# Side-chain replacements in a minibinder against the CapW WYL domain

The target was the WYL domain of the DNA-binding transcriptional repressor CapW from Pseudomonas aeruginosa.

Target sequence: GRRLNADIVGVILRAIRETGFIEVFYQSLTDPEGGERMLSPHALVHDGNRWHVRAYCHKRKAFRDFSLTRIKCCKYVGQDR

Starting binder sequence: QRFYESKVRIAEAIQEIWPGIEVLEVEILSASEDDTLFIVRVKFRDPNGKIHERSAIAVRNPKDGSVEIVVEYHGYQAGSKPKLKKEDLIN

Structure prediction before any mutation:
């Protein structure tokens, strides 16, 4: 649902602070079954409606905004050089 | 009960950031396992007397129990959106 998970948000904030990678399971409107994404998060922002993380998506090779409520699992993978 | 002190500190931190509102209630919606990050619902009264309920994120320093409200958080230089303003709590 719509509930934010504090452990997930904590991992994201850690990755922003440490310039780390995270692996997330993300469900979007166009991919409701979801899939894994490797992200390099840069900012946690609120757009007046929802919290999202702005992150470099390694699958798409582009920065994207990910809605925090659509992140179902989140794992800190480590720092990259 | 478990988070009574943290709720008090969160309310105080919000009140200091936005002195024009009156914090009425803080409800913990989610807490990290180490009790250092909280997702909360805040009930508050605006300067016109209207009551609102909005979410906020709070970070607790485990060394001294102090609380910071996350208004905007980024590793910078990434071209992020401007920082979150208090009206985003009213949303």
């Amino acid at each position: 649902g719509r509930r934010l998970n504090a452990d997930i948000v904590g991992v994201i904030l850690r990755a922003i602070r440490e310039t780390g990678f995270i692996e997330v399971f993300y469900q979007s409107l166009t991919d409701p079954e979801g899939g894994e994404r490797m992200l390099s998060p840069h900012a946690l922002v609120h757009d007046g409606n929802r919290w999202h993380v702005r992150a470099y998506c390694h699958k798409r090779k582009a920065f994207r905004d990910f809605s925090l409520t659509r992140i179902k699992c989140c794992k800190y993978v480590g720092q990259d050089r | 009960q478990r988070f009574y002190e943290s709720k008090v500190r969160i309310a105080e931190a919000i009140q200091e950031i936005w002195p024009g509102i009156e914090v009425l209630e803080v409800e913990i919606l989610s807490a990290s396992e180490d009790d250092t990050l909280f997702i909360v619902r805040v009930k508050f009264r605006d300067p016109n007397g209207k009551i609102h309920e909005r979410s906020a994120i709070a970070v607790r320093n485990p060394k001294d129990g102090s609380v910071e409200i996350v208004v905007e958080y980024h590793g910078y230089q990434a071209g992020s959106k401007p920082k979150l303003k208090k009206e985003d709590l009213i949303n």

All structures and binding outcomes here were computed, with none measured experimentally.

## N91Q

The binder replacement N91Q ranked far lower than the starting design, which remained the reference, meaning the best design so far. N91, at the end of the binder's terminal loop, had rested against target G48. Glutamine offered the same amide on a slightly longer arm, yet the variant could not be placed reliably on the target. The old contact did not explain so large an effect.

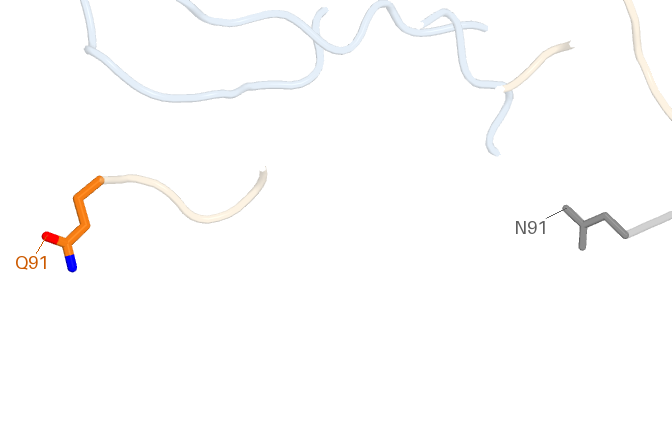
N91Q, with the old binder laid onto the new pose, the old side chain gray and the new one orange; target residues, blue in other close-ups, are too distant to appear. Only one of the repeated predictions is pictured each time, with dashes for its possible hydrogen bonds; a bond that most other predictions lack is treated as absent in the text.

## I57N+K81Y

Predicted affinity fell sharply with I57N+K81Y, and the reference stood. Binder I57, on strand 3, had packed against target V9 and W51, while loop residue K81 had no consistent partner. The variant had no dependable binding pose. Placing a polar amide against two hydrophobic side chains was a plausible cause, although neither replacement was tested alone.

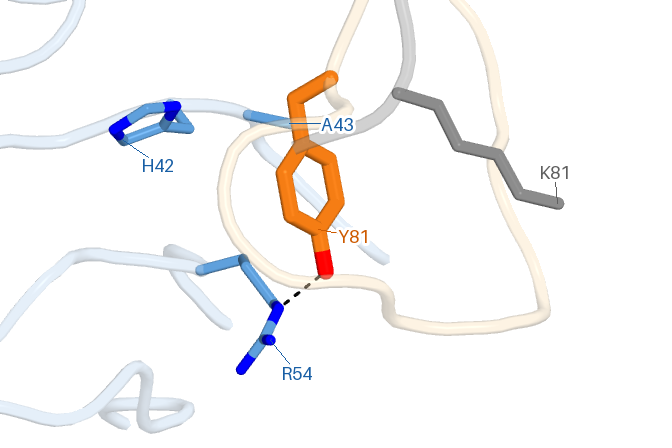
K81Y near target H42, A43 and R54, with the old binder overlaid on the new pose.

## E33K+E72V+Y73Q

E33K+E72V+Y73Q ranked higher and became the reference. Binder loop residue E33 had held a negative charge near target D7. Lysine removed that likely repulsion, kept the backbone hydrogen bond to D7 and also packed against it. On strand 4, E72 had only grazed target L44, and V72 only grazed W51. Loop residue Y73 had covered target L13 and I16 and paired its backbone with L44, whereas Q73 lay against H46.

The binder shifted. Its S30 gained a hydrogen bond to the backbone of target L4, its E68 a salt bridge with R17, and its V70 a contact with L13, while its H74 and G75 left target A43 and H42. No single replacement could be credited.

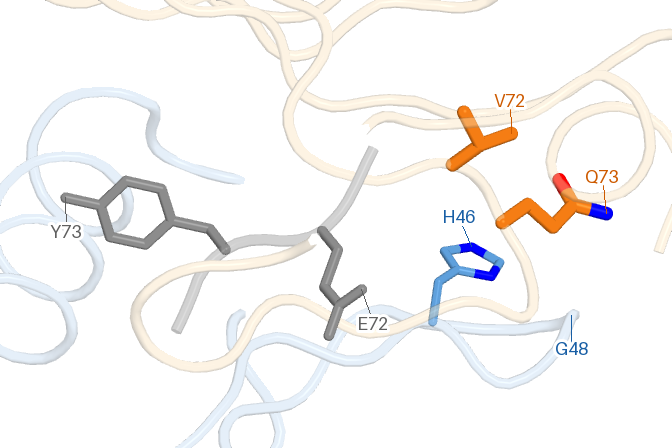
Y73Q+E72V with target H46 and G48, the old binder superimposed on the new pose.

## S32Y+I57Y+G79L

With S32Y+I57Y+G79L, predicted binding was far weaker, so the reference was retained. Binder loop residue S32 had sat against target A6 and D7, I57 had met target W51, and loop residue G79 had brushed target I16 and H42. No convincing pose emerged afterward. All three replacements added bulk, which suggested crowding without showing where.

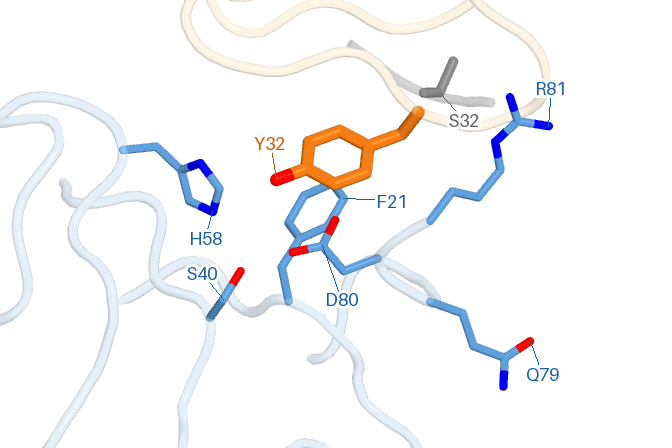
S32Y with target residues including F21, S40 and H58, the old binder laid onto the new pose.

## L37M

L37M left predicted affinity about level and was not kept. On binder strand 2, leucine had touched target A6 and V9, and the longer methionine also reached G10 and L13 along that helix. Binder E68, however, lost its salt bridge with target R17, and binder Q77 lost its backbone hydrogen bond with L44. Gains and losses may have cancelled.

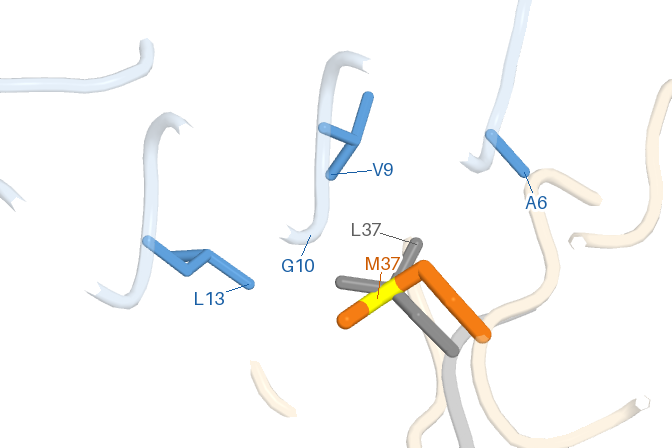
L37M beside target A6, V9, G10 and L13.

## I39E+Q73T

The ranking was essentially unchanged by I39E+Q73T, and the reference stayed. Binder I39, on strand 2, had packed against target L4, A6 and V9; in a shifted pose, glutamate met L4 and W51. Binder T73 kept the contact with target H46 and added W51. Binder S30 lost its hydrogen bonds to target L4 and A6, while binder A31 and S55 formed new ones with R3 and H46. The rearrangement may have accommodated a charge at this formerly hydrophobic position.

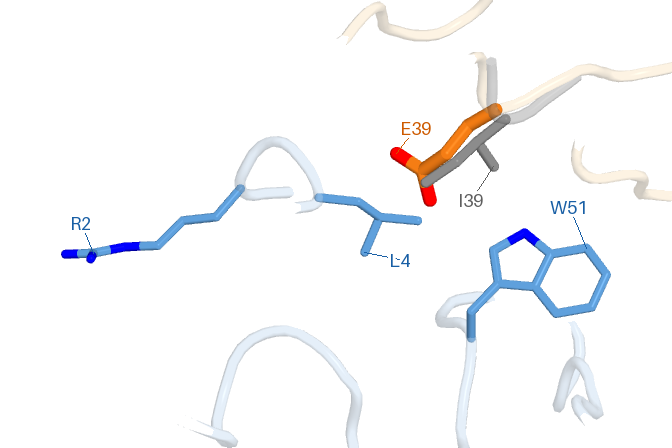
I39E with target R2, L4 and W51, the old binder overlaid on the new pose.

## Q77V+A78H

Q77V+A78H ranked about the same as the reference and was set aside. In this binder loop, V77 preserved the backbone hydrogen bond with target L44 and added hydrophobic contact with L13 and L44. H78, like the alanine before it, merely skimmed the target. The added packing was perhaps offset as binder E68 and V70 parted from target R17 and L13.

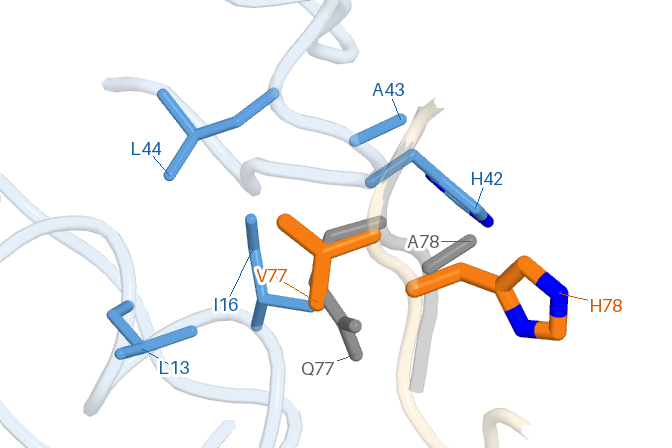
Q77V+A78H beside target L13, I16, H42, A43 and L44.

## I57V

Predicted binding held steady with I57V, leaving the reference in place. The smaller binder side chain still packed against target W51, although neighboring binder S55 lost its hydrogen bond to that tryptophan. Valine, also branched and hydrophobic, apparently served as well as isoleucine.

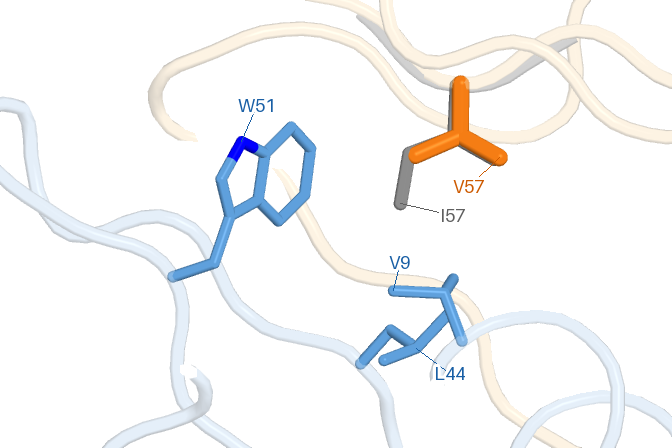
I57V with target V9, L44 and W51.

## Q77F

Predicted affinity rose with Q77F, making this variant the reference. Binder Q77 had shared a backbone hydrogen bond with target L44, but phenylalanine made no persistent target contact. Binder H74 also lost its interactions with target H46 and G48. These contacts did not account for the improvement.

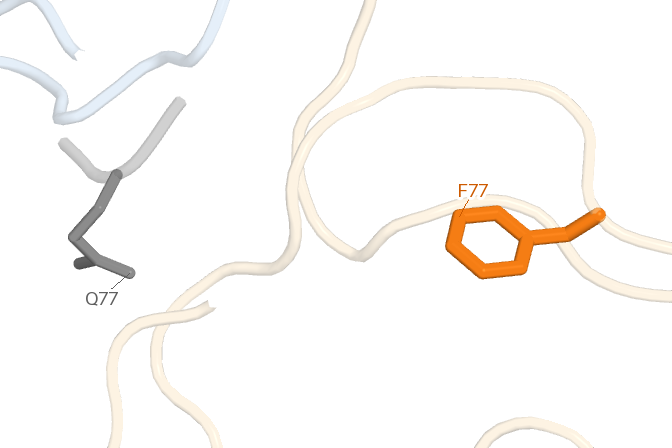
Q77F, with the old binder laid onto the new pose and no target residue near enough to draw.

## S30I

S30I ranked lower and was dropped. On binder strand 1, serine had hydrogen-bonded to the backbone of target L4 and A6. Isoleucine touched both residues but had no hydroxyl to offer. The pose shifted, and binder L37 and I39 lost packing on the target helix. The serine probably helped seat the sheet, though I39E+Q73T had lost the same bonds without an evident penalty.

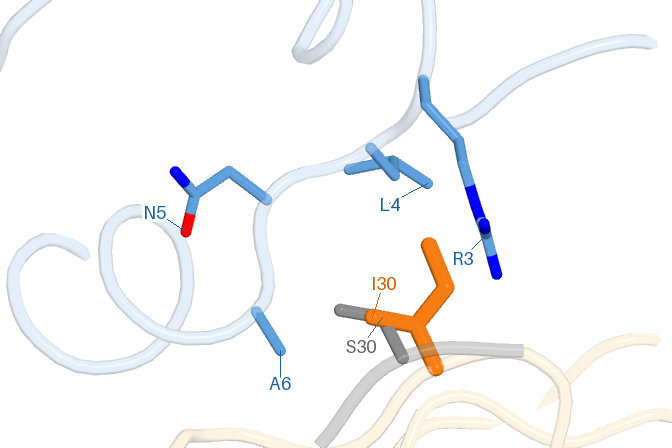
S30I alongside target R3, L4, N5 and A6.

## L37V+V71A

L37V+V71A gave slightly stronger predicted binding and was carried forward. Both binder side chains shrank but kept their partners: target A6 and V9 for position 37, and W51 for position 71 on strand 4. As the pose shifted, binder Y76 reached target A43 and V45, and binder E68 lost its salt bridge. Smaller residues may have let the sheet settle more comfortably, but their separate effects were unresolved.

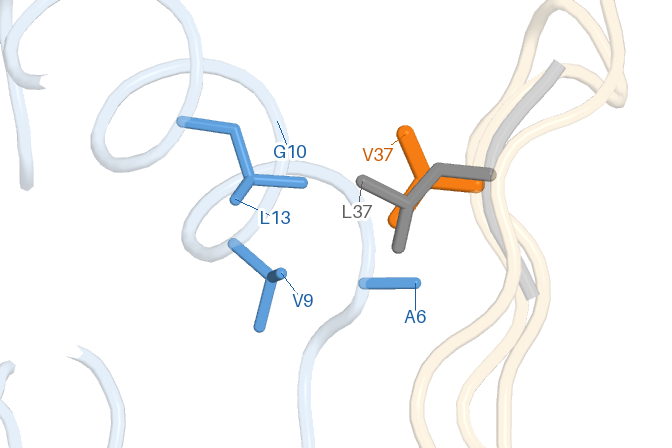
L37V with target A6, V9, G10 and L13.

## S55H+Q73Y+F77K

Predicted affinity fell with S55H+Q73Y+F77K, so the reference held. Binder S55, on strand 3, had packed against target W51 and hydrogen-bonded to it, whereas histidine found no lasting contact. Binder position 73 moved from target H46 and G48 to W51. In the current reference, F77 lay on target L13 and I16 and paired its backbone with L44; lysine instead touched and paired with G48.

The shifted pose gained a salt bridge between binder K33 and target D7. Losses at the hydrophobic sites may have outweighed it, though no one replacement could be blamed.

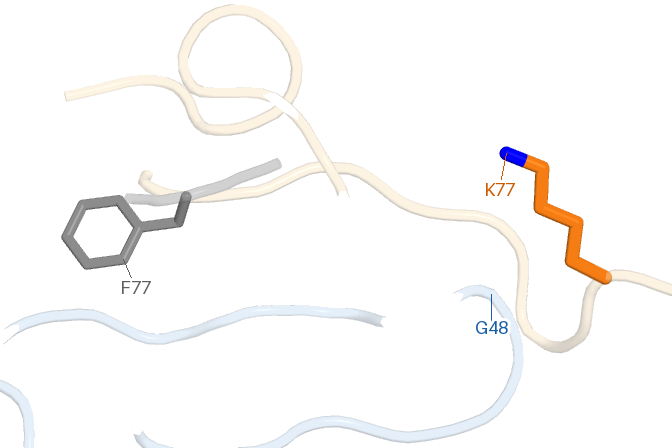
F77K near target G48, with the old binder superimposed on the new pose.

## K86P+I90L

Predicted binding was weaker for K86P+I90L, which was not adopted. Both positions lay in binder helix 2, without stable target contacts before or after. Elsewhere, binder I57 and V70 lost contact with target L44 and L13, while binder H74 regained H46 and G48. Proline might have disturbed the helix, but the contacts offered no direct explanation.

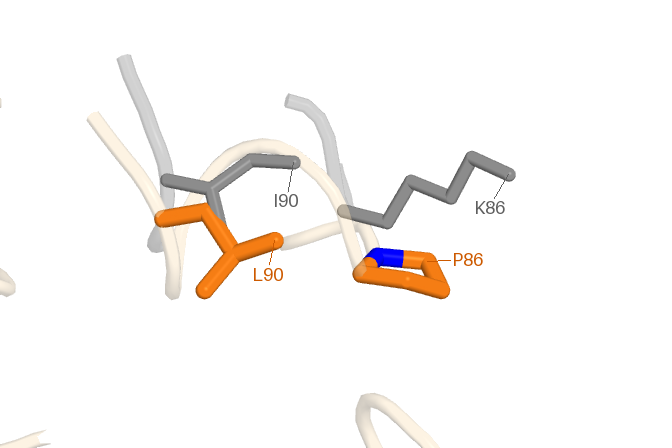
K86P+I90L, with no target residue close enough to show.

## F77Q

F77Q ranked slightly higher and became the reference. Binder F77 had contacted target L13, I16 and the L44 backbone. Glutamine instead rested on target A43 and V45, which binder Y76 vacated. Since the opposite replacement had helped before L37V+V71A, the preference at position 77 seemed to depend on the surrounding sequence and pose.

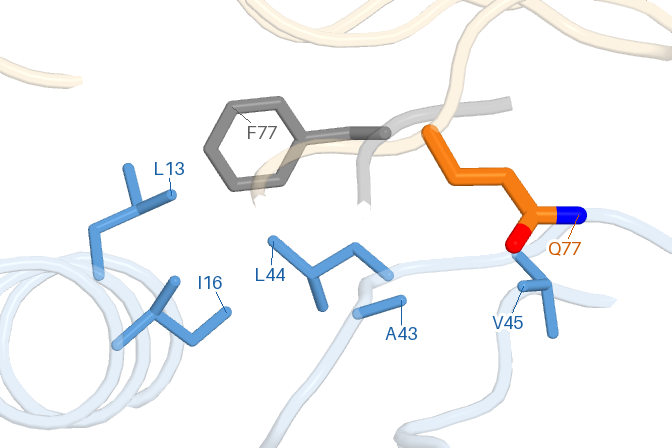
F77Q with target L13, I16, A43, L44 and V45.

## The final design: E33K+L37V+V71A+E72V+Y73Q

This last reference was the best design overall. It ranked far higher than the start, and its interface was predicted with confidence.

Final binder sequence: QRFYESKVRIAEAIQEIWPGIEVLEVEILSASKDDTVFIVRVKFRDPNGKIHERSAIAVRNPKDGSVEIVAVQHGYQAGSKPKLKKEDLIN

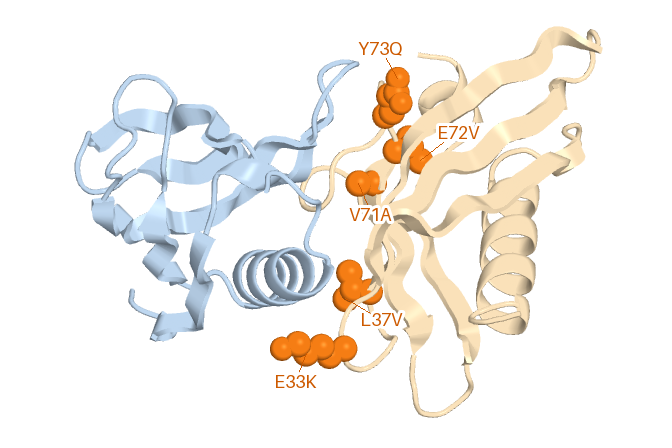
The whole final complex, with the target pale blue, the binder pale orange and side chains that differ from the start as orange spheres.

## What the predictions favored

The predictions favored a binder sheet with compact hydrophobic side chains. Binder L29, V37 and I39 covered target L4, A6 and V9; binder I57 and A71 met W51; and binder V70 met L13. Isoleucine or valine suited position 57, extra reach at 37 brought no advantage, and glutamate at 39 was tolerated alongside Q73T.

Around that core, small polar binder residues fitted well: S30 bonded to the target backbone, S32 lay against A6 and D7, and S55 bonded to W51. Lysine at binder position 33, facing acidic target D7, was favored as part of a set with V72 and Q73. Binder Q73 and Q77 rested on the target strand from A43 to H46, with no fixed preference at 77.

The predictions argued against S30I and N91Q individually. With less certainty, because the replacements came in groups, they also disfavored asparagine or tyrosine at binder position 57, added bulk at 32 or 55, and proline within helix 2.